# Shaping an antibody against a Streptomyces CPCC domain protein

The target is a cysteine-rich CPCC domain-containing protein from Streptomyces, possibly a single domain of it: MGSMEEIDPLKNPNRSNDDEELCRVCGYAAGPFFEGTWPSSAICSCCGWDPQTQPAGLDATRELRGYWIGHGAQWHSPKEQPGNWDLYAQIQDIPELWR

The starting binder is an antibody Fv: VH: QITLKESGPTLVKPTQTLTLTCTFSGFPPSDGLKDASWIRQPPGKALEWLASITQKDKKIYNPSLKSRLTVTKDTSKNQVVLTMTNMDPVDTATYYCARHYDQSLGYWGQGTLVTVSS VL: DIQMTQSPSSLSTSVGDRVTITCRASQDTIFEVAWYQQKPGKAPKLLIYDNSRLLSGVASRFSGSGSGTDFTFTISSLQPEDVATYFCQQLGVNSITFGQGTKLEIK

Modelled complex:
Amino acid sequence: MGSMEEIDPLKNPNRSNDDEELCRVCGYAAGPFFEGTWPSSAICSCCGWDPQTQPAGLDATRELRGYWIGHGAQWHSPKEQPGNWDLYAQIQDIPELWR
Amino acid sequence: QITLKESGPTLVKPTQTLTLTCTFSGFPPSDGLKDASWIRQPPGKALEWLASITQKDKKIYNPSLKSRLTVTKDTSKNQVVLTMTNMDPVDTATYYCARHYDQSLGYWGQGTLVTVSS
Amino acid sequence: DIQMTQSPSSLSTSVGDRVTITCRASQDTIFEVAWYQQKPGKAPKLLIYDNSRLLSGVASRFSGSGSGTDFTFTISSLQPEDVATYFCQQLGVNSITFGQGTKLEIK
């Protein structure tokens, strides 16, 4: 029996522990979007991601991001858009796990 | 190596209250218990979710059983506790605790069979 | 509540065969689907999360796919050690829901 090193992806203590303050899709700080592993009622005012009604996995997050950018990265709530908003600066805030 | 272990009575009489304890070990102390759930499985039947508790003490219950369930945690003992009132023979099942990983149940206890009979 | 309807309920096939198991959610949801293997007398073991992601250490013959309401679990070439019951699962806004299971046997 060879040594089988079981790689445990659950060693990341932050993956489902903390409230999720940054939007997975666009990086906007309007959370919490998750309370632990459970979706909150927050809707991202930037990209419109709704953790209670839209798929929340990595593949789904990437698909939604592509749709949002492909349609011009418009704000879901335009009145909350900051002055001098910079899409490229904001997408650098997307959590590494969700890129 | 994170492990979970269920403990409590294996035989309960109808109408009694069941209390089960899940003890977590092998995790970094700073991480606490994370989100955890209780699940049961009657012999030969499907899994049924009972209750969950988050790191910040939010509690979520299966609505069909909510009036009978209480979930709590004791971070100082690394424990999550399930109480289920008014037990009935149909509640005979293996009871599991599990620790969440994203929206999945990544770690499971071995389970404890609870038999409800007179 | 969201229902997860799993099919087939049982399956008997040969070593080396491709196995396909499906779960259908009663409505389109935000929920990623997970797949579990359960051997007799044991707790379920997570194999696949986020519809298609293999947990580290899980054999590459296992795969998952799907979105929306329809999800598929596949064993590309059945091995003797794969005899078990398989369950799908999703976490909803206020609930966790399991499929009823598929018992897999070898002819």
């Amino acid at each position: 029996m060879g040594s089988m090193e079981e790689i445990d992806p659950l060693k990341n203590p932050n993956r489902s522990n903390d409230d999720e303050e940054l939007c997975r899709v666009c990086g906007y700080a309007a959370g919490p979007f998750f309370e632990g592993t459970w979706p909150s009622s927050a809707i991202c005012s930037c990209c419109g991601w709704d953790p209670q009604t839209q798929p929340a996995g990595l593949d789904a997050t990437r698909e939604l991001r592509g749709y949002w950018i492909g349609h011009g990265a418009q704000w879901h709530s335009p009145k909350e858009q900051p002055g001098n908003w910079d899409l490229y600066a904001q997408i650098q805030d997307i959590p590494e796990l969700w890129r | 190596q994170i492990t979970l272990k269920e403990s409590g009575p294996t035989l309960v009489k109808p109408t009694q209250t069941l209390t089960l304890t899940c003890t977590f070990s092998g995790f970094p102390p700073s991480d606490g218990l994370k989100d955890a759930s209780w699940i049961r499985q009657p012999p030969g039947k499907a899994l049924e979710w009972l209750a969950s508790i988050t790191q910040k003490d939010k509690k979520i219950y299966n609505p069909s059983l909510k009036s009978r369930l209480t979930v709590t945690k004791d971070t100082s003992k690394n424990q999550v506790v399930l109480t289920m009132t008014n037990m009935d023979p149909v509640d005979t099942a293996t009871y599991y605790c599990a620790r969440h990983y994203d929206q999945s149940l990544g770690y499971w206890g071995q389970g404890t069979l609870v038999t409800v009979s007179s | 509540d969201i229902q997860m309807t799993q099919s087939p309920s049982s399956l008997s096939t040969s070593v080396g065969d491709r196995v396909t198991i499906t779960c259908r959610a009663s409505q389109d949801t935000i929920f990623e689907v997970a797949w579990y293997q359960q051997k007799p007398g044991k707790a379920p073991k997570l194999l696949i999360y986020d519809n298609s992601r293999l947990l580290s250490g899980v054999a590459s013959r296992f795969s998952g796919s799907g979105s929306g309401t329809d999800f598929t679990f596949t064993i590309s070439s059945l091995q003797p050690e794969d005899v078990a019951t398989y369950f799908c699962q999703q976490l909803g806004v206020n609930s966790i829901t399991f499929g009823q299971g598929t018992k897999l046997e070898i002819k």

The site consists mostly of target loops. At the start, both antibody chains gather around target Trp38, beside Thr37. The heavy chain also reaches the charged Arg15, Asp19 and Glu35, while the light chain meets Pro51 to Gln54 and Asp59.

Binder residues are marked heavy or light, and all others belong to the target. Numbering is sequential along each chain. Each mutant is compared with the reference, the best design so far. All structures and outcomes here are computed predictions, untested by experiment.

## The heavy loops and the surroundings of Trp38

Mutant 1 combines heavy Asp31Leu, His100Thr and Gln103Leu. Heavy Asp31 has no steady contact, heavy His100 hydrogen-bonds to Thr37 and lies against it and Trp38, and heavy Gln103 grazes Phe34, Thr37 and Pro39. Should we expect a boost in binding?

Prediction: No, expect a decline. Heavy Thr100 and Leu103 both touch Thr37, but the histidine's hydrogen bond and Trp38 contact are gone. That loss is a plausible cause, though it is not tested alone.

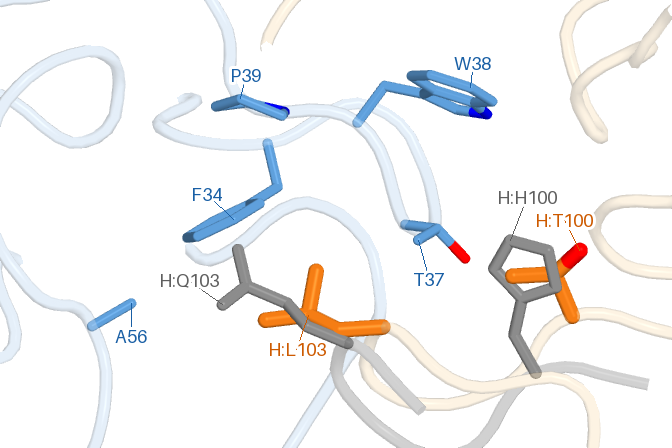
Heavy His100Thr and Gln103Leu near Phe34, Thr37, Trp38 and Pro39, with old side chains gray, new ones orange and target residues blue. Dashes in these pictures mark polar contacts in a single prediction; the text counts only contacts that most of the models share.

Mutant 2 makes heavy Ile60Met, heavy Tyr107Met and light Leu55Trp. Of the old residues, only heavy Ile60 has a steady partner, Trp38. True or false: mutant and reference bind about equally?

Prediction: True, so the reference stays. Heavy Met60 keeps the Trp38 contact, and the other two still find no partner. The binder shifts and gains contacts elsewhere, to no clear benefit.

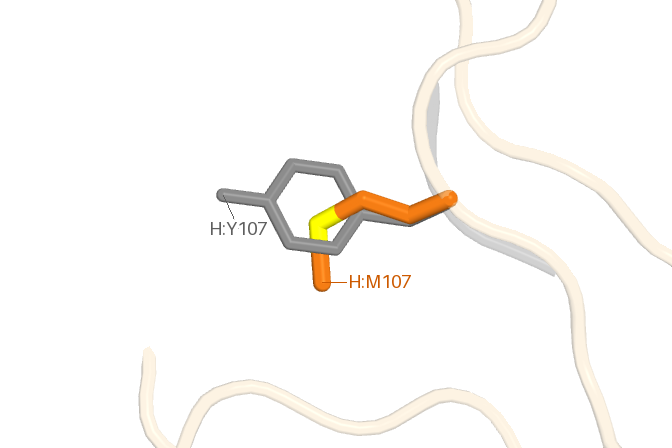
Heavy Tyr107Met, with the old binder overlaid on the new pose and no target residue near enough to draw.

Mutant 3 is heavy Lys34Gly, removing a CDR-H1 side chain that rests on Asn17. Keep, cut or indifferent?

Prediction: Keep; binding improves, and this becomes the reference. The glycine only brushes Ser16 and Asn17, but the binder resettles and heavy Gln103 hydrogen-bonds to the Thr37 backbone. Less bulk or more backbone freedom may let the loops fit better.

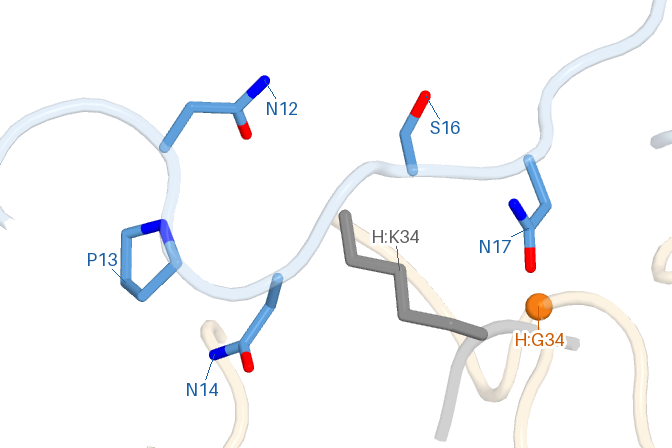
Heavy Lys34Gly beside Asn14, Ser16 and Asn17.

Mutant 4 is light Ser95Thr, at a CDR-L3 serine that grazes Trp38. In what direction, if any, does binding move?

Prediction: It stays about level, and the change is left behind. Threonine also just grazes the ring, so its extra methyl seems to add little. A salt bridge from light Arg53 to Asp59 appears in the shifted pose without evident reward.

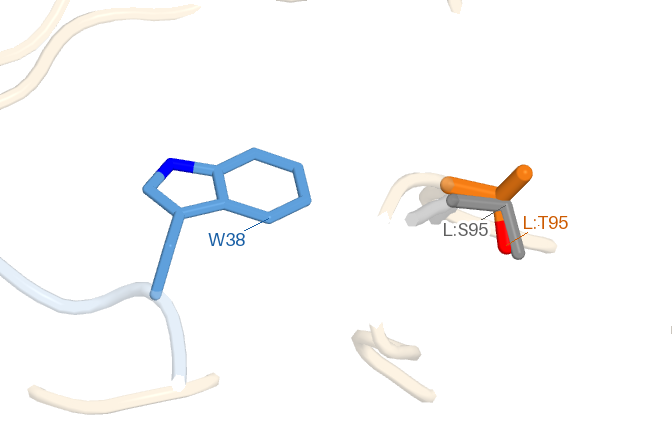
Light Ser95Thr next to Trp38.

## The light chain side and its heavy chain neighbours

Mutant 5 joins heavy His100Ser with light Ile30Val and Val93Tyr. The histidine engages Thr37 and Trp38. Light Ile30 lies along Gln52 to Gln54 and shares a backbone hydrogen bond with Ala56, and light Val93 touches Gln52. What does this do to affinity?

Prediction: It reduces it sharply. Light Tyr93 retains Gln52, but heavy Ser100 only skims Pro9 and Thr37, and light Val30 has no steady contact. Shrinking side chains in two separate patches probably loosens both.

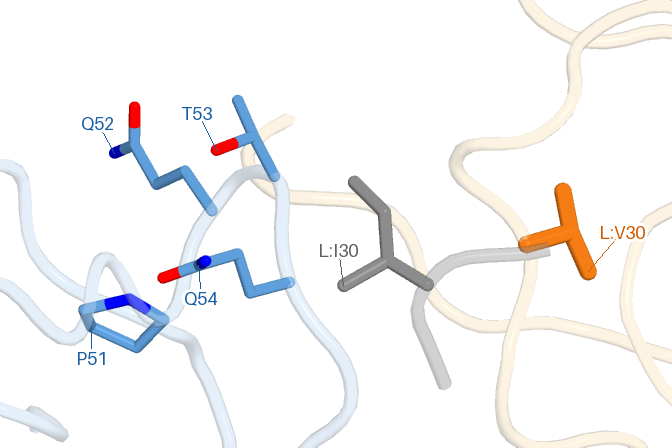
Light Ile30Val by the stretch from Pro51 to Gln54.

Mutant 6 pairs light Ser56Asp and Val93Trp. The serine brushes Ile7, and the valine rests on Gln52. What affinity change is expected?

Prediction: None to speak of, and neither change is kept. Light Asp56 meets Asn12 and light Trp93 stays on Gln52, so that position seems to have room for a large ring. Gains and losses along CDR-L1 may cancel.

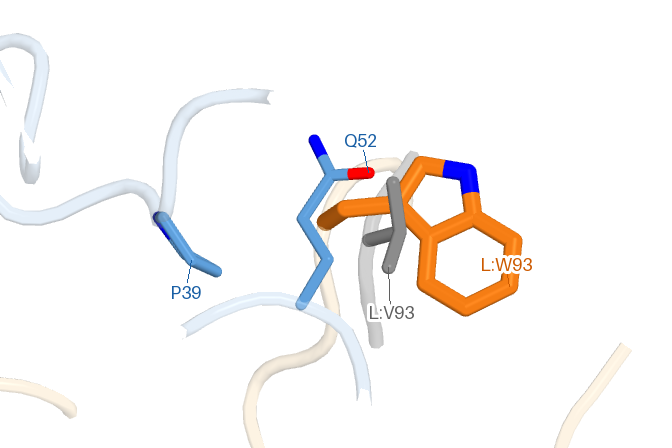
Light Val93Trp with Pro39 and Gln52.

Mutant 7 carries heavy Gly34Ser, light Glu32Arg and light Ser52Tyr. The glycine skims Ser16 and Asn17, the glutamate skims Gly57, and light Ser52 has no steady partner. Is stronger binding likely?

Prediction: No, expect a steep decline. Light Arg32 hydrogen-bonds to the backbones of Pro51 and Gln54, but the binder moves, parting heavy Asp35 from Asn17 and heavy Lys56 from Asp19. The new bonds may come at the expense of the overall fit, though no single change can be blamed.

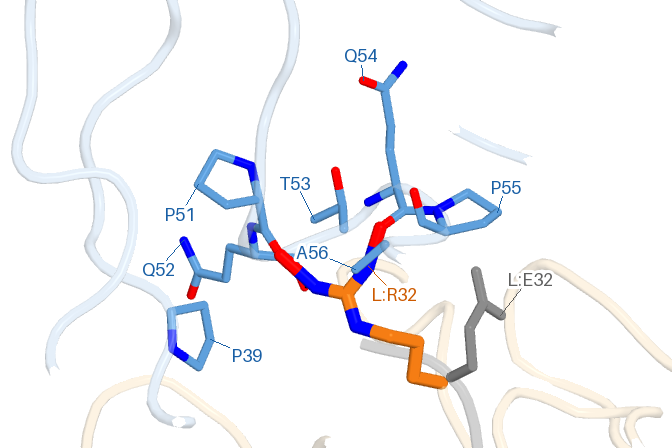
Light Glu32Arg near Pro51 to Ala56, with the old binder overlaid on the new pose.

Mutant 8 makes heavy Arg99His, light Glu32Gln and light Leu54Tyr. The arginine hydrogen-bonds to the backbones of Arg15 and Ser16, while the glutamate grazes Gly57 and the leucine Ile7. True or false: binding about matches the reference?

Prediction: False; the mutant binds worse. Light Gln32 settles on Gly57, but heavy His99 merely brushes Asn17. Histidine probably lacks the reach to replace arginine's bonds to the backbone.

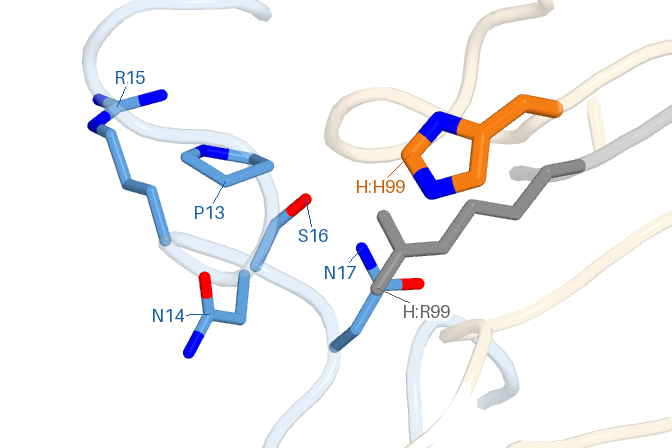
Heavy Arg99His facing Pro13 to Asn17.

## The second loop of each chain

Mutant 9 pairs heavy Thr54Ile with light Leu55Gln. The threonine has glancing contact with Glu35 and Trp38, and the leucine with Ile7. What is the call: keep, cut or indifferent?

Prediction: Cut; binding worsens greatly. Heavy Ile54 now presses on Trp38, yet heavy Lys56 and Lys58 lose their packing against Asp19 and Glu35, and light Gln55 has no steady contact. The isoleucine may disturb a polar edge, or the leucine may matter more than its contacts suggest.

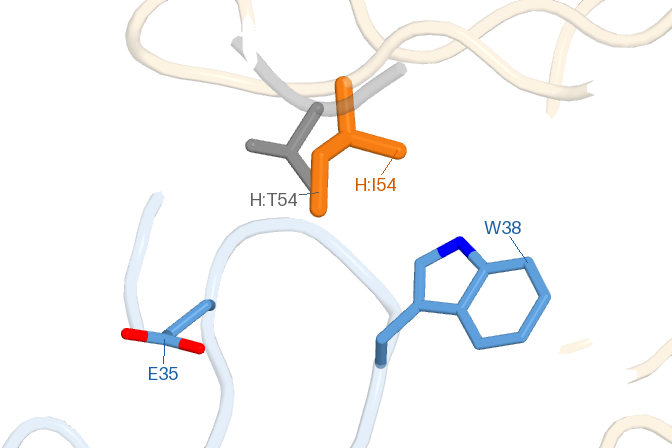
Heavy Thr54Ile with Glu35 and Trp38.

Mutant 10 is heavy Ile60Val, at a CDR-H2 residue that lies against Trp38. Which way, if any, does binding go?

Prediction: Downward. Valine still reaches Trp38 in a shifted pose, but with one carbon fewer it likely covers the ring less well. That fits the apparent tolerance of methionine in mutant 2.

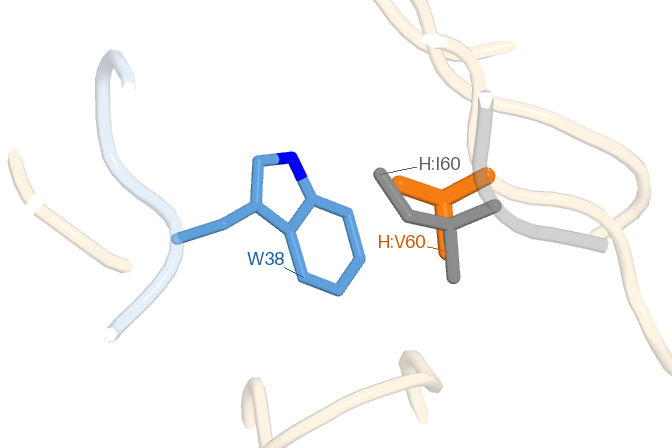
Heavy Ile60Val against Trp38.

Mutant 11 is light Arg53His. In the reference, this CDR-L2 arginine only skims Leu58 and Asp59. What happens to affinity?

Prediction: It falls. The histidine has no steady contact, and the binder shifts. Such faint contacts explain little, though a long, positive side chain may attract Asp59 even without a lasting salt bridge.

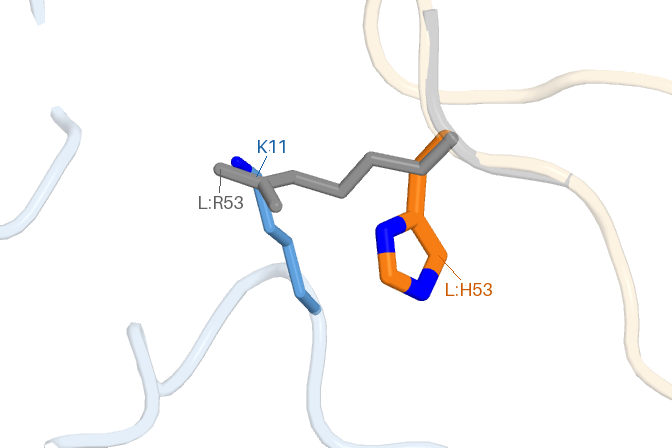
Light Arg53His with Lys11, the old binder overlaid on the new pose.

## The target loop from Phe34 to Pro39

Mutant 12 combines heavy Lys56His, heavy His100Leu and light Gly92Val. The lysine touches Asp19, heavy His100 bonds to Thr37 and rests on Trp38, and the glycine grazes Trp38 and Pro39. What is the expected change in affinity?

Prediction: A large decrease. Heavy His56 hydrogen-bonds to Asp19, and heavy Leu100 covers Thr37 and Trp38, but leucine's side chain cannot hydrogen-bond. Heavy Asp35 also loses a bond to Thr37 and its hold on Asn17. Together with mutants 1 and 5, this suggests that Thr37 needs polar partners.

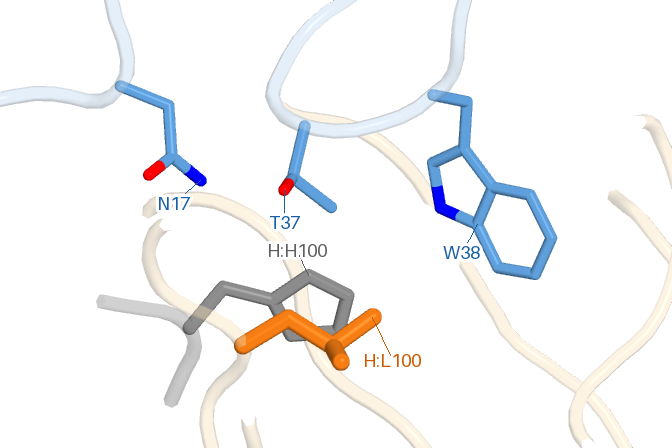
Heavy His100Leu with Asn17, Thr37 and Trp38.

Mutant 13 makes heavy Phe27Asn and Asp35Ser. The phenylalanine has no steady target contact. The aspartate touches Gly36 and hydrogen-bonds to Asn17 and to both the backbone and side chain of Thr37. Should this boost binding?

Prediction: No, expect a large drop. Heavy Ser35 only brushes Gly36 and Thr37, and heavy Gln103 loses its Thr37 bond too. Serine is probably too short to sustain the network, although removing the phenylalanine could also unsettle CDR-H1.

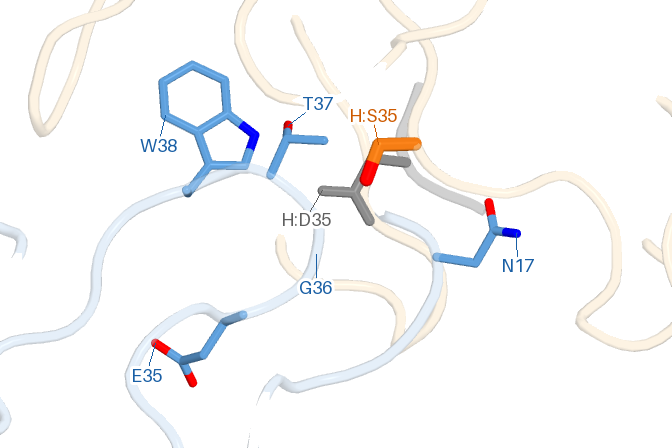
Heavy Asp35Ser near Asn17, Gly36 and Thr37.

Mutant 14 is light Phe31Met, replacing a CDR-L1 ring that sits against Phe34, Pro39 and Ala56. True or false: it binds about as well as the reference?

Prediction: False; it binds less well. Methionine touches Pro55 instead, and contacts with Thr37 and Thr53 slip elsewhere. A flat, rigid ring seems to suit this nonpolar patch better than a flexible chain.

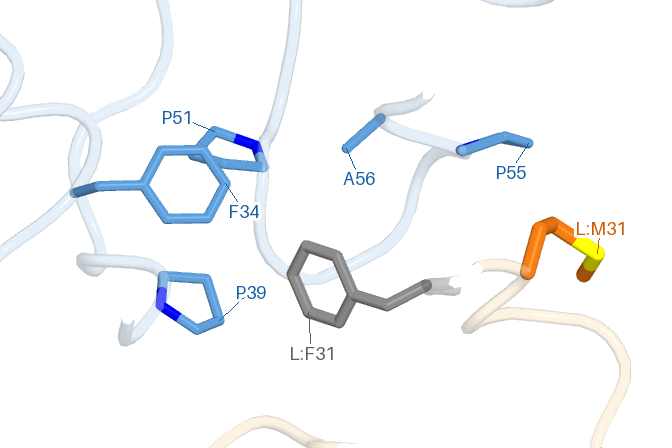
Light Phe31Met among Phe34, Pro39, Pro55 and Ala56.

## Trp38 and the flanks of the site

Mutant 15 pairs heavy Ile60Phe and Gly106Leu. The isoleucine rests on Trp38, while the CDR-H3 glycine has no steady partner. Keep, cut or indifferent?

Prediction: Keep; binding improves, and both changes enter the reference. Heavy Phe60 lies on Trp38, and heavy Leu106 reaches Pro9 and Leu10 in a target helix. The shifted binder gains contacts with Pro13 and Asn14, while heavy Asp35 releases Asn17. More buried nonpolar surface is a likely reason, but the two contributions cannot be separated.

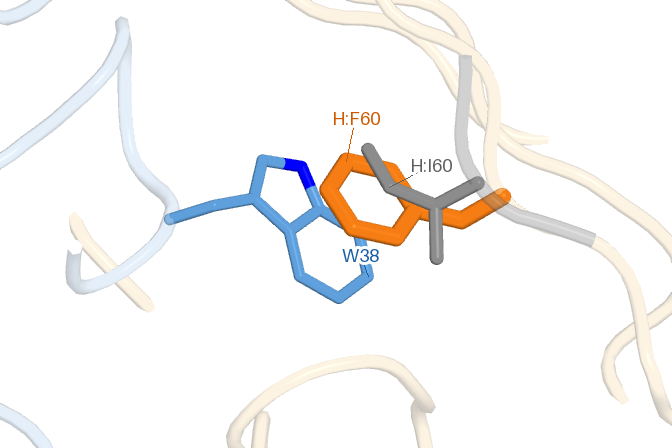
Heavy Ile60Phe beside Trp38.

Mutant 16 makes heavy Lys58Arg, heavy Gln103Thr and light Ile30Thr. The lysine forms a salt bridge with Glu35, the glutamine bonds to the Thr37 backbone, and the isoleucine has no steady contact in this reference. In what direction, if any, does binding move?

Prediction: Upward, and all three changes are kept. Heavy Arg58 preserves the salt bridge, while heavy Thr103 only grazes Thr37. Light Thr30 hydrogen-bonds to the Thr53 backbone and lies along Thr53 to Pro55. Its hydroxyl may suit this loop's backbone, though no mutant isolates the effect.

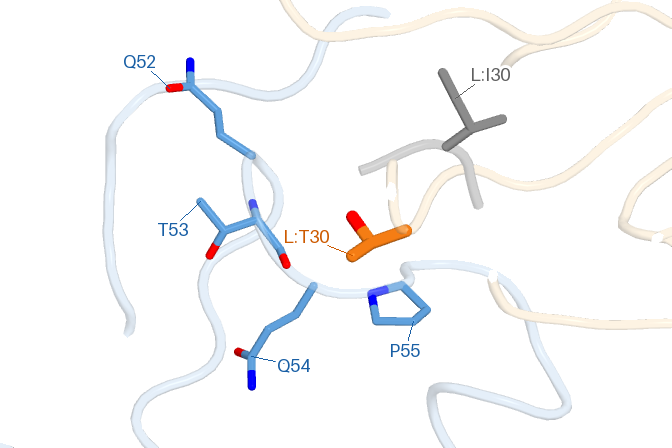
Light Ile30Thr alongside Gln52 to Pro55.

## The whole interface

The best design is mutant 16, predicted to bind far better than the start. It carries heavy Lys34Gly, Lys58Arg, Ile60Phe, Gln103Thr and Gly106Leu, plus light Ile30Thr.

Its sequence is: VH: QITLKESGPTLVKPTQTLTLTCTFSGFPPSDGLGDASWIRQPPGKALEWLASITQKDRKFYNPSLKSRLTVTKDTSKNQVVLTMTNMDPVDTATYYCARHYDTSLLYWGQGTLVTVSS VL: DIQMTQSPSSLSTSVGDRVTITCRASQDTTFEVAWYQQKPGKAPKLLIYDNSRLLSGVASRFSGSGSGTDFTFTISSLQPEDVATYFCQQLGVNSITFGQGTKLEIK

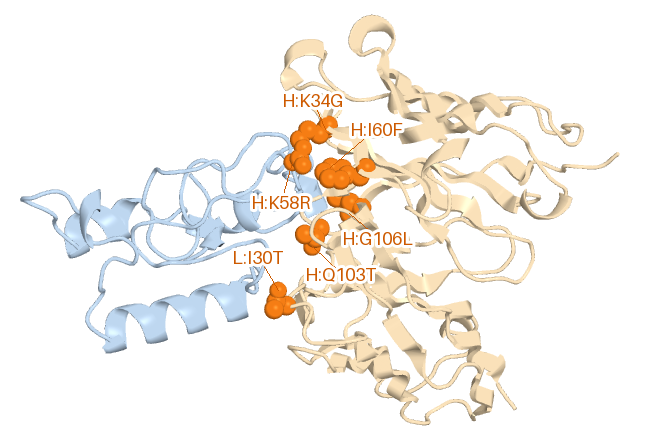
The final complex, with the target pale blue, the binder pale orange and side chains that differ from the start as orange spheres.

At the centre, the predictions favor hydrogen-bonding partners for Thr37, namely heavy Asp35 and His100. Trp38 takes nonpolar cover from light Leu91, light Ile96 and a sizeable residue at heavy 60. Glycine at heavy 34 is the only improvement shown by a lone change.

On the flanks, they favor long, positive side chains: heavy 56 by Asp19, heavy 58 by Glu35, light 53 by Asp59 and heavy 99 along Pro13 to Asn17. Phenylalanine is preferred to methionine at light 31. Leucine at heavy 106 and threonine at light 30 also look useful, though each arrives with other changes.

The predictions argue against shortening heavy 60, replacing the flanking arginines with histidine, or giving up the hydrogen bonds that heavy 35 and 100 make to Thr37. A new contact often fails to improve predicted binding when established ones are lost along with it.